The target is an intein C-terminal splicing domain-containing protein from Oscillospiraceae: MILTAAGLVAIENIKAGDKVIATNPETFEVAEKTVLETYVRETTELLHLAINGEVIKTTFEHPFYVKDVGFVEAGKLQVGDKLVDSKGKVLVVEEQKLEITDEPVKVYNFKVDDFHTYHVGKKGILVHNADYNQNGI

The starting design is a 92-residue minibinder: RLARLSPAQRRWVRRVARALVRLAREGAASRRGQRSRITRRWIRDAAEQAHRIGERHGLRVMPVEDQARLFDRLLGSDEREIERALAAELQR

Predicted starting complex, target first:
């Protein structure tokens, strides 16, 4: 689920030209920004992150904003790491678990103009966008 | 020896070997005897997942505890070495 001005939208339904809520990682300004490009690939390895009771399934390469540290790839997060939502509220990594999928599964990402960030899950967890990767997601 | 693996066994070997290579990269655990607490937990997760997938496809796989010990020993080896070791275990 991706945070937009109209509410939560499934990531597979985000298209170029759509608008998402983004946070400037330097100033913490929150604004609506345009999706420039979308990406999909398959993977057989997922990381499950439990964050304030919500499980986020992600790739190991996807960067999450850690308070007072900056962006850290999901695979390098540790239990107790402090993430933030769109309102600056602290969210805590409670568990990490590896999944090896039986069949390949699709994973999605997209590029966001200007701030290069967006918010995932029901709690709106701050993450970096896809210009980080030809690779990650 | 590898020629005797079924398609399901070969797929299992590839999936598990790839996951172990991933874990080594993420944990920076190529140095023998030094492993992060996160990497050790993920080795157990990998063993549980490999056991589940193997049982789903009717493969003869080791108990999870034994798989975790094998995976810990294999962590840091190159992918081909890992595949050979996993194939050998399937044929015991």
């Amino acid at each position: 689920m991706i945070l937009t001005a109209a509410g939560l939208v499934a990531i597979e339904n985000i298209k170029a030209g759509d608008k998402v809520i983004a946070t400037n990682p330097e100033t913490f300004e929150v604004a609506e920004k345009t999706v420039l490009e979308t990406y999909v690939r398959e993977t057989t390895e997922l990381l499950h992150l439990a964050i304030n009771g919500e499980v986020i399934k992600t790739t190991f390469e996807h960067p999450f904003y850690v308070k007072d540290v900056g962006f850290v790839e999901a695979g390098k997060l540790q239990v107790g790491d402090k993430l933030v939502d769109s309102k600056g509220k602290v969210l805590v990594v409670e568990e990490q678990k590896l999944e090896i999928t039986d069949e390949p599964v699709k994973v999605y990402n997209f590029k966001v103009d200007d701030f290069h960030t967006y918010h995932v899950g029901k709690k709106g967890i701050l993450v970096h966008n896809a210009d980080y990767n030809q690779n990650g997601i | 020896r590898l020629a005797r693996l079924s398609p399901a066994q070969r797929r299992w070997v590839r999936r598990v070997a790839r996951a172990l290579v991933r874990l080594a990269r993420e944990g920076a655990a190529s140095r023998r005897g030094q492993r992060s607490r996160i990497t050790r937990r993920w080795i157990r997760d990998a063993a549980e997942q490999a056991h589940r997938i193997g049982e789903r496809h009717g493969l003869r796989v080791m108990p999870v505890e034994d798989q975790a010990r094998l995976f810990d020993r294999l962590l840091g080896s190159d992918e081909r070495e890992i595949e050979r070791a996993l194939a050998a275990e399937l044929q015991r």

Two binder helices lie against a target strand running from Q96 to I100 and the acidic loop that follows it, T101 to P104. The target's L98, I100 and nearby F60 offer hydrophobic surface, with its E45 and D102 adding negative charge. All structures and outcomes here are computed, and none has been tested experimentally.

The first variant is A46E/H57Y. A46 grazes target L98 and I100, and H57 hydrogen-bonds to target D102. Relative to the starting design, the pair makes the predicted interaction much weaker. No reliable pose emerges, perhaps because glutamate puts a charge beside two hydrophobic side chains.

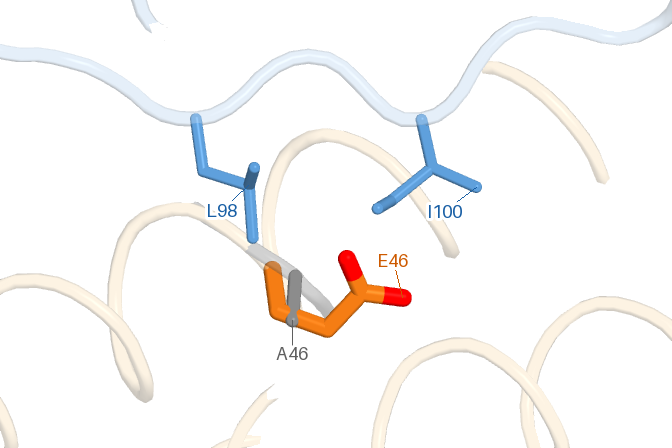
A46E beside target L98 and I100, with the old side chain gray, the new one orange and target residues blue. Dashes in these pictures mark polar contacts in a single prediction; only those that persist from model to model count as bonds in the text.

I38L/E48Y changes a residue resting on target Q78 and another with no lasting contact. The predicted consequence is greatly weakened binding. The binder cannot be placed with confidence, and the sparse original contacts do not explain why.

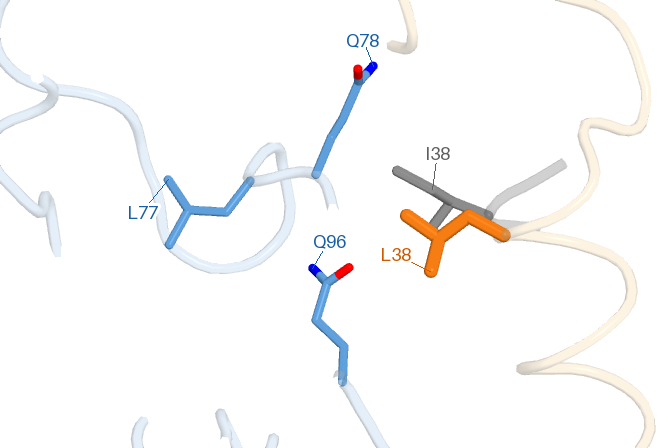
I38L near target L77, Q78 and Q96.

In R15F/R22I/Q49M, the outgoing R15 hydrogen-bonds to the target backbone at T101 and D102, R22 forms salt bridges with target E45 and E61, and Q49 bonds to the backbone of target I100. After these substitutions, predicted affinity is far lower. The pose is uncertain, plausibly because none of the new side chains can replace those polar bonds.

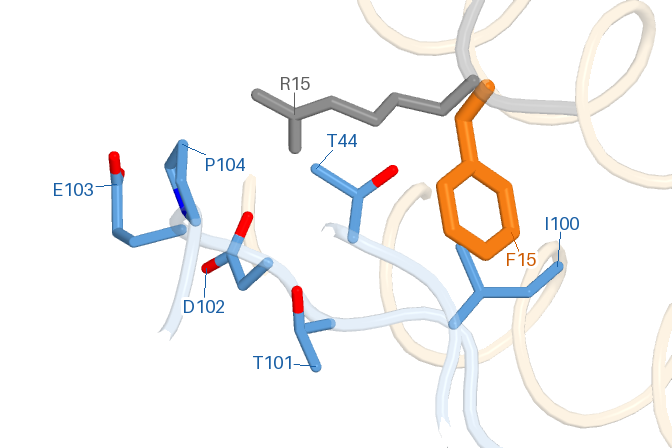
R15F laid onto the earlier pose, with target T44 and I100 to P104.

Next is R18Q/W42D. R18 touches target E45, while W42 lies against target L47, F60, G75 and Q96. The result is predicted to bind about as tightly as the running best, which stays unchanged. Q18 still touches target E45, but D42 has no stable partner. The binder shifts, bringing its E26 against target G75 and bonding its Q49 to the backbone of target L98, which may offset the missing ring.

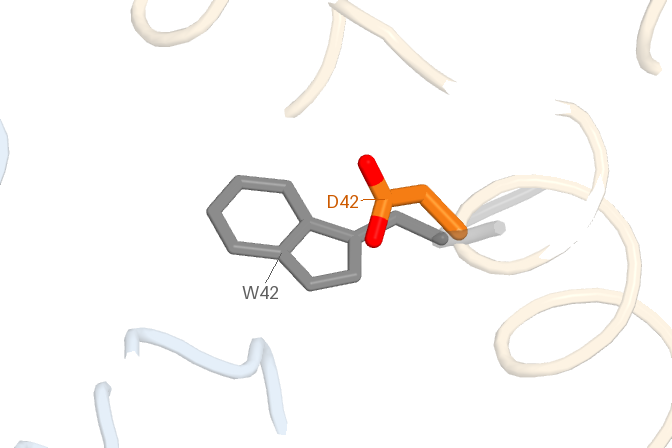
W42D, with the old binder laid onto the new pose and no target residue close enough to draw.

R25K/I38V/D45E is chemically conservative. R25 has no steady contact, I38 touches target Q78, and D45 lies along target K97 and L98, bonding to the latter's backbone. These substitutions make the modelled interaction weaker, with no dependable pose. The longer glutamate may misplace that backbone bond.

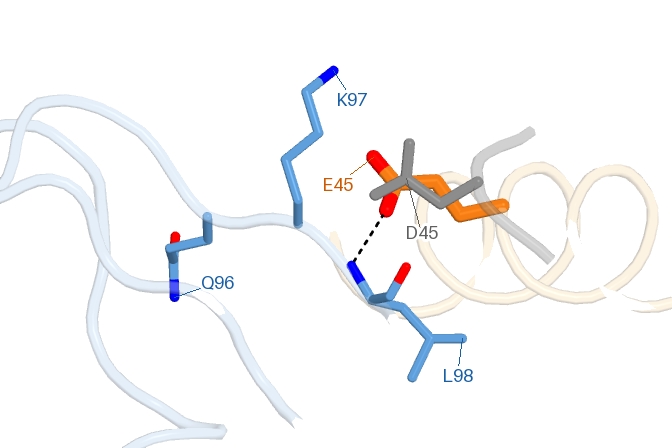
D45E beside target Q96, K97 and L98.

R22Y/D45L/R56E replaces the same aspartate and two arginines, R22 paired with target E45 and E61, and R56 with target D102. The computed consequence is sharply weakened binding. No clear pose forms, and one possible cause is repulsion between the new E56 and target D102.

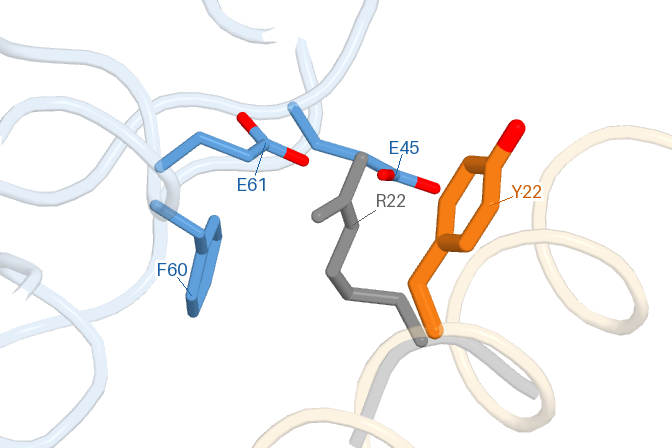
R22Y laid onto the earlier pose, with target E45, F60 and E61.

R22L/H57R again alters the partner of target E45, F60 and E61, along with the histidine at target D102. Afterward, expected affinity is much lower and the placement unresolved. Leucine may fit poorly, or arginine may be too long for the histidine's spot.

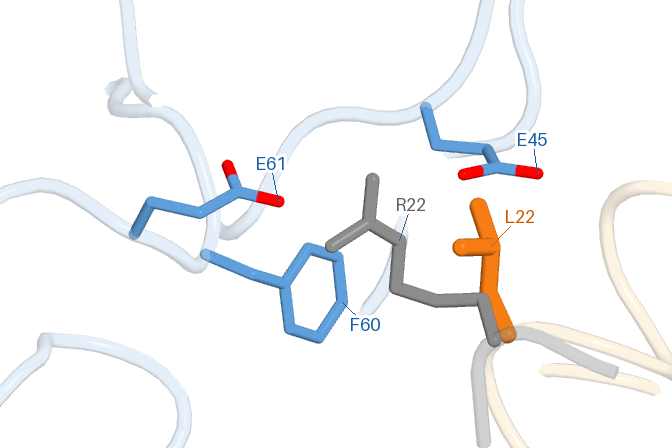
R22L laid onto the earlier pose, with target E45, F60 and E61.

A46E/Q49M/R56H changes the alanine near target L98, the glutamine bonded to target I100 and the arginine paired with target D102. It is predicted to be a far looser binder, without a settled pose. Both variants containing A46E fare badly, which casts suspicion on a charge there without isolating it.

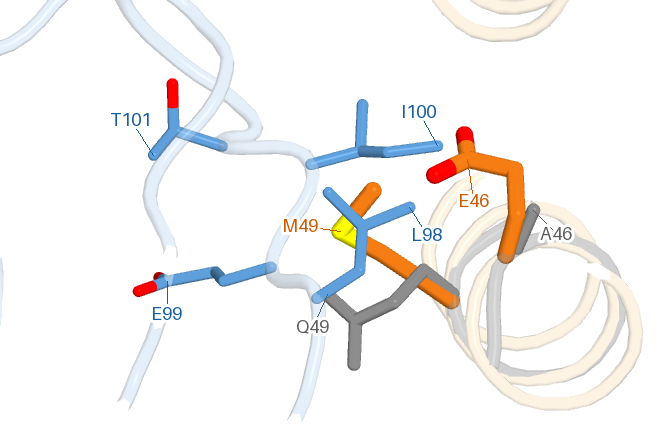
Q49M and A46E laid onto the earlier pose, with target L98 to T101.

I38A/W42N/I53Y alters contacts with target Q78, the patch around target F60, and target I100 and D102, respectively. It makes the predicted interaction much weaker and leaves the pose in doubt. Since losing W42 was tolerated earlier, the smaller residue at 38 or bulkier one at 53 may matter more.

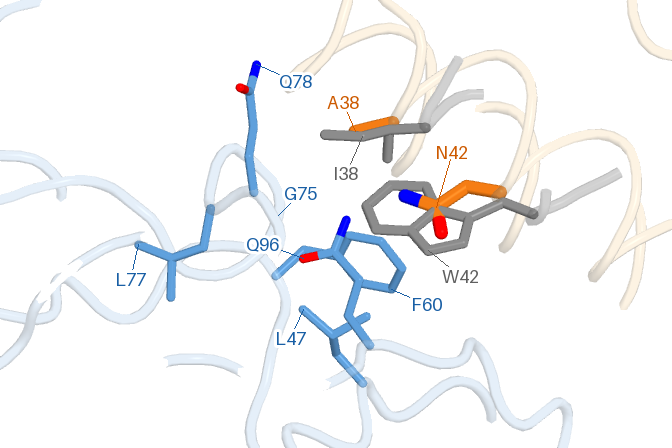
W42N and I38A with target L47, F60, G75, Q78 and Q96.

R22M/L23I replaces the arginine bridging target E45 and E61 and the leucine touching target L98. The predicted consequence is strengthened binding, and this becomes the running best. M22 rests on target F60 and I23 on target L98. Elsewhere, binder R11 gains a salt bridge to target E103, and binder W42 a hydrogen bond to target Q96. Flexible methionine may suit the aromatic ring, though the two substitutions share the credit. Other hydrophobic residues at 22 appeared in losing variants, so shape or the accompanying changes probably matter.

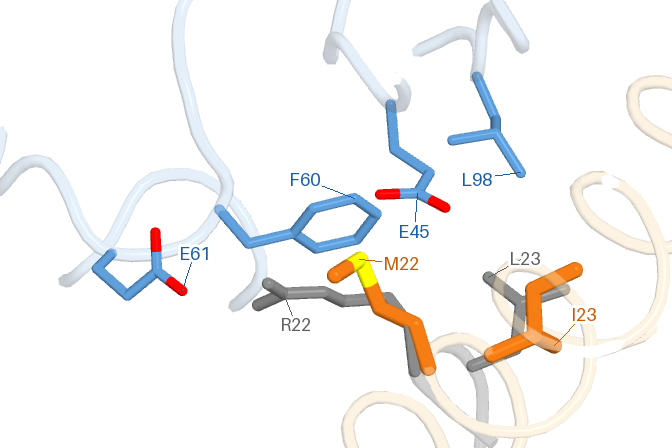
R22M and L23I with target E45, F60, E61 and L98.

On that background comes I23V/D45A/Q49H. I23 touches target L98, D45 bonds to that residue's backbone, and Q49 lies against target E99 and I100. After the change, computed affinity is far lower, with no trustworthy pose. Alanine's side chain cannot hydrogen-bond, which may contribute.

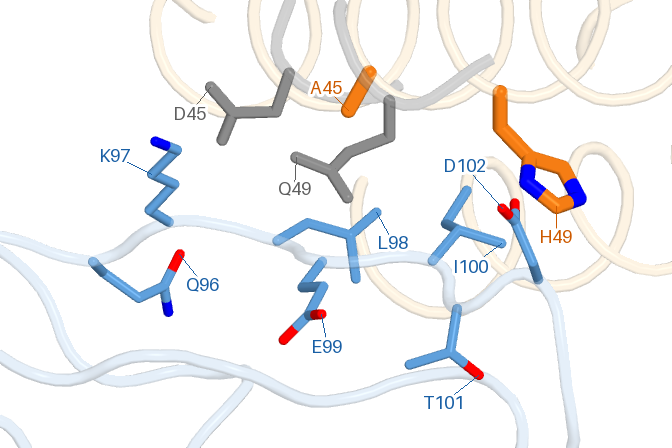
Q49H and D45A along target Q96 to D102.

A46I/Q49T/H57N changes the alanine skimming target L98 and I100, the glutamine on target E99 and I100, and the histidine at target D102. The result is a tighter predicted binder, and all three substitutions carry forward. I46 packs against target L98 and I100, T49 bonds to the backbone of target I100, and N57 keeps the bond to target D102. Binder A19 and I23 lose their contacts with the strand. Isoleucine plausibly fills space that alanine left open, although its effect is not isolated.

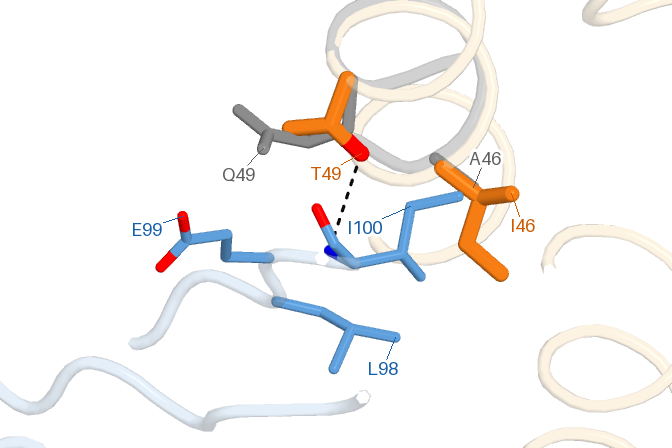
Q49T and A46I with target L98, E99 and I100.

In R11E/E26V, the outgoing R11 now pairs with target D102, and E26 touches target F60 near the like-charged target E73. The pair makes the modelled interaction much weaker than the running best's. The pose is unreliable, and a new negative charge facing the acidic loop is a likely cause.

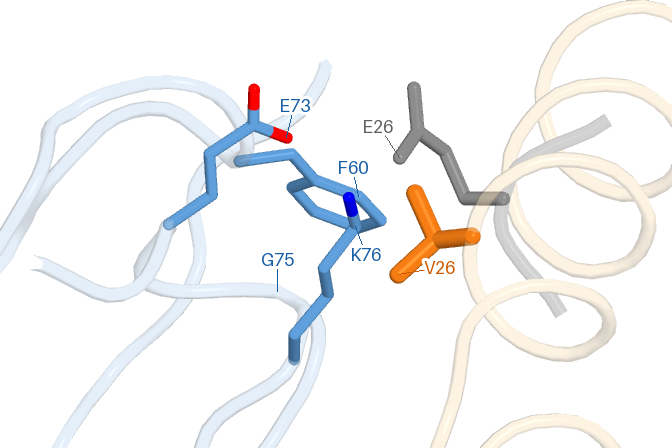
E26V with target F60, E73, G75 and K76.

E26V/T49W/I53H repeats the change beside target F60 and replaces T49, bonded to target I100, and I53, which covers target I100 to D102. The expected consequence is weakened binding. V26 touches target F60 and G75, and W49 rests on target I100 and bonds to target D102, which H53 only brushes. Losing the backbone bond and the isoleucine's packing may outweigh these gains.

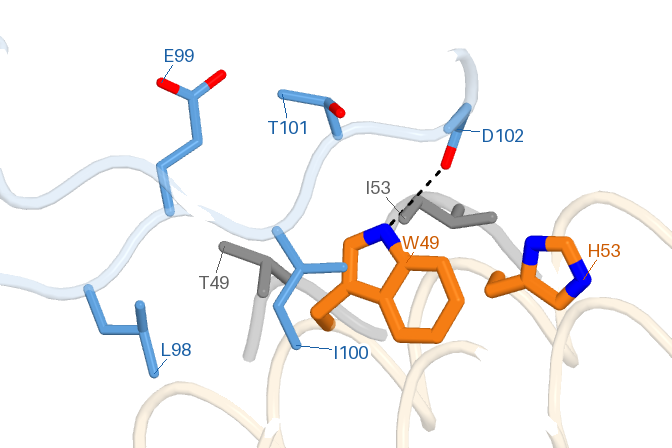
T49W and I53H along target L98 to D102.

M22N/R41N replaces the methionine now against target E45, F60 and L98 and the arginine bonded to the backbone of target Q96. Afterward, predicted affinity is about the same, and neither is kept. N41 has no persistent contact, while N22 hydrogen-bonds to target E45, perhaps making up for lost packing.

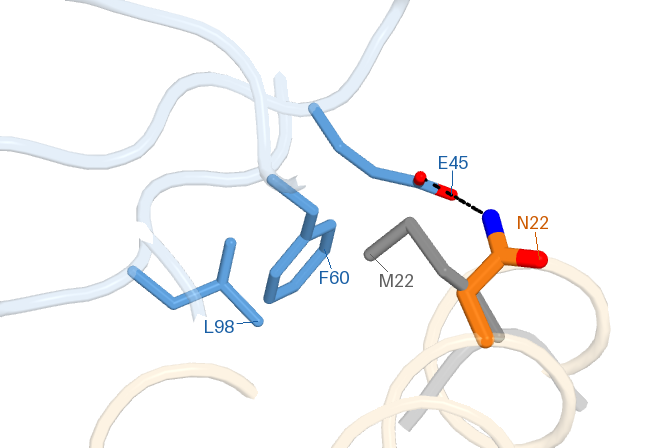
M22N with target E45, F60 and L98.

In R18D/I46W/R56Y, the outgoing R18 touches target E45, I46 sits on target L98 and I100, and R56 no longer has a steady partner. This is predicted to be a far looser binder, with no convincing placement. Aspartate may repel target E45, and tryptophan may overfill the space at 46.

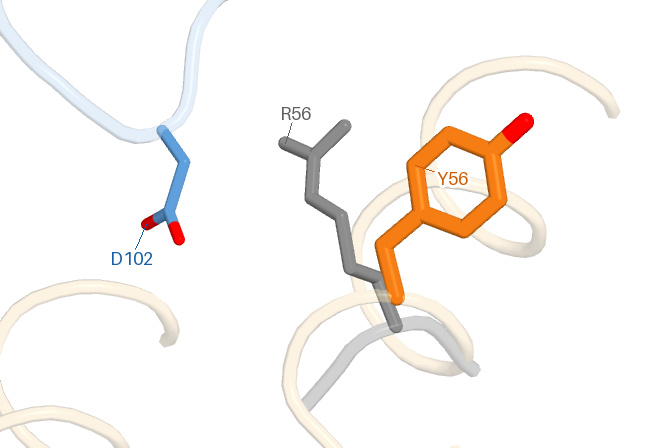
R56Y laid onto the earlier pose, with target D102.

D45A/N57K changes the residues that hydrogen-bond to the backbone of target L98 and to target D102. It makes the computed interaction much weaker and the pose indeterminate. Disturbing two separate polar anchors at once is a plausible reason.

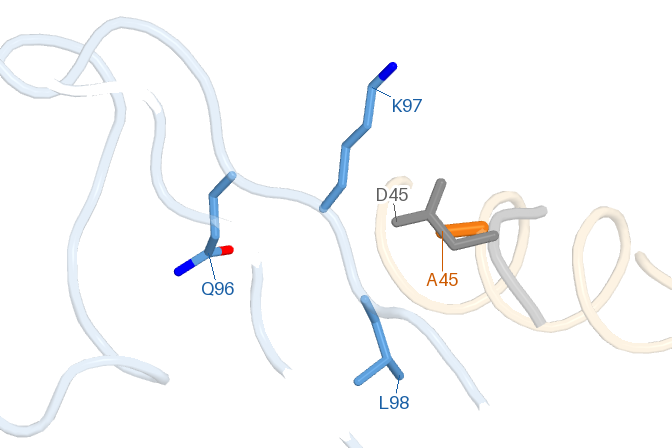
D45A beside target Q96, K97 and L98.

The best design overall carries R22M/L23I/A46I/Q49T/H57N and is predicted to bind far better than the start: RLARLSPAQRRWVRRVARALVMIAREGAASRRGQRSRITRRWIRDIAETAHRIGERNGLRVMPVEDQARLFDRLLGSDEREIERALAAELQR

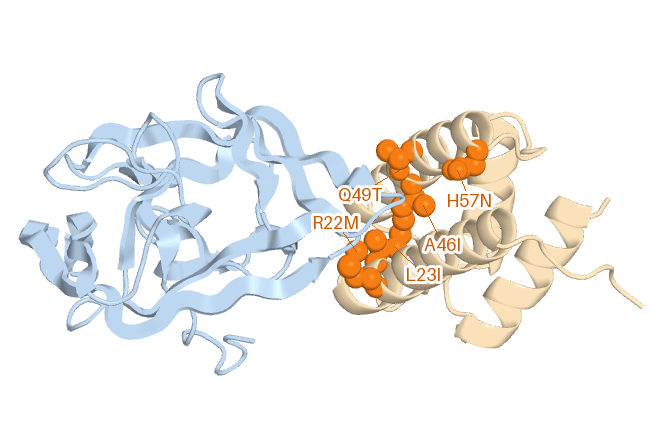
The final complex, with the target pale blue, the binder pale orange and side chains that differ from the start as orange spheres.

Against this target, the predictions favor medium-sized hydrophobic side chains flanked by polar anchors. Binder I46 and I53 cover the stretch around target L98 and I100, and binder M22 reaches target F60, though asparagine appears tolerated at 22. Short polar residues, the binder's D45 and T49, hydrogen-bond to the strand's backbone, while its R11, R15 and N57 hold the acidic loop. Binder R41 and W42 seem more replaceable than their contacts suggest.

The predictions disfavor replacing binder D45, putting a charge or a large ring at 46, swapping I53 for an aromatic residue, and pointing acidic side chains at target E45 or D102. Every variant combines substitutions, so each of these single-position preferences remains an inference.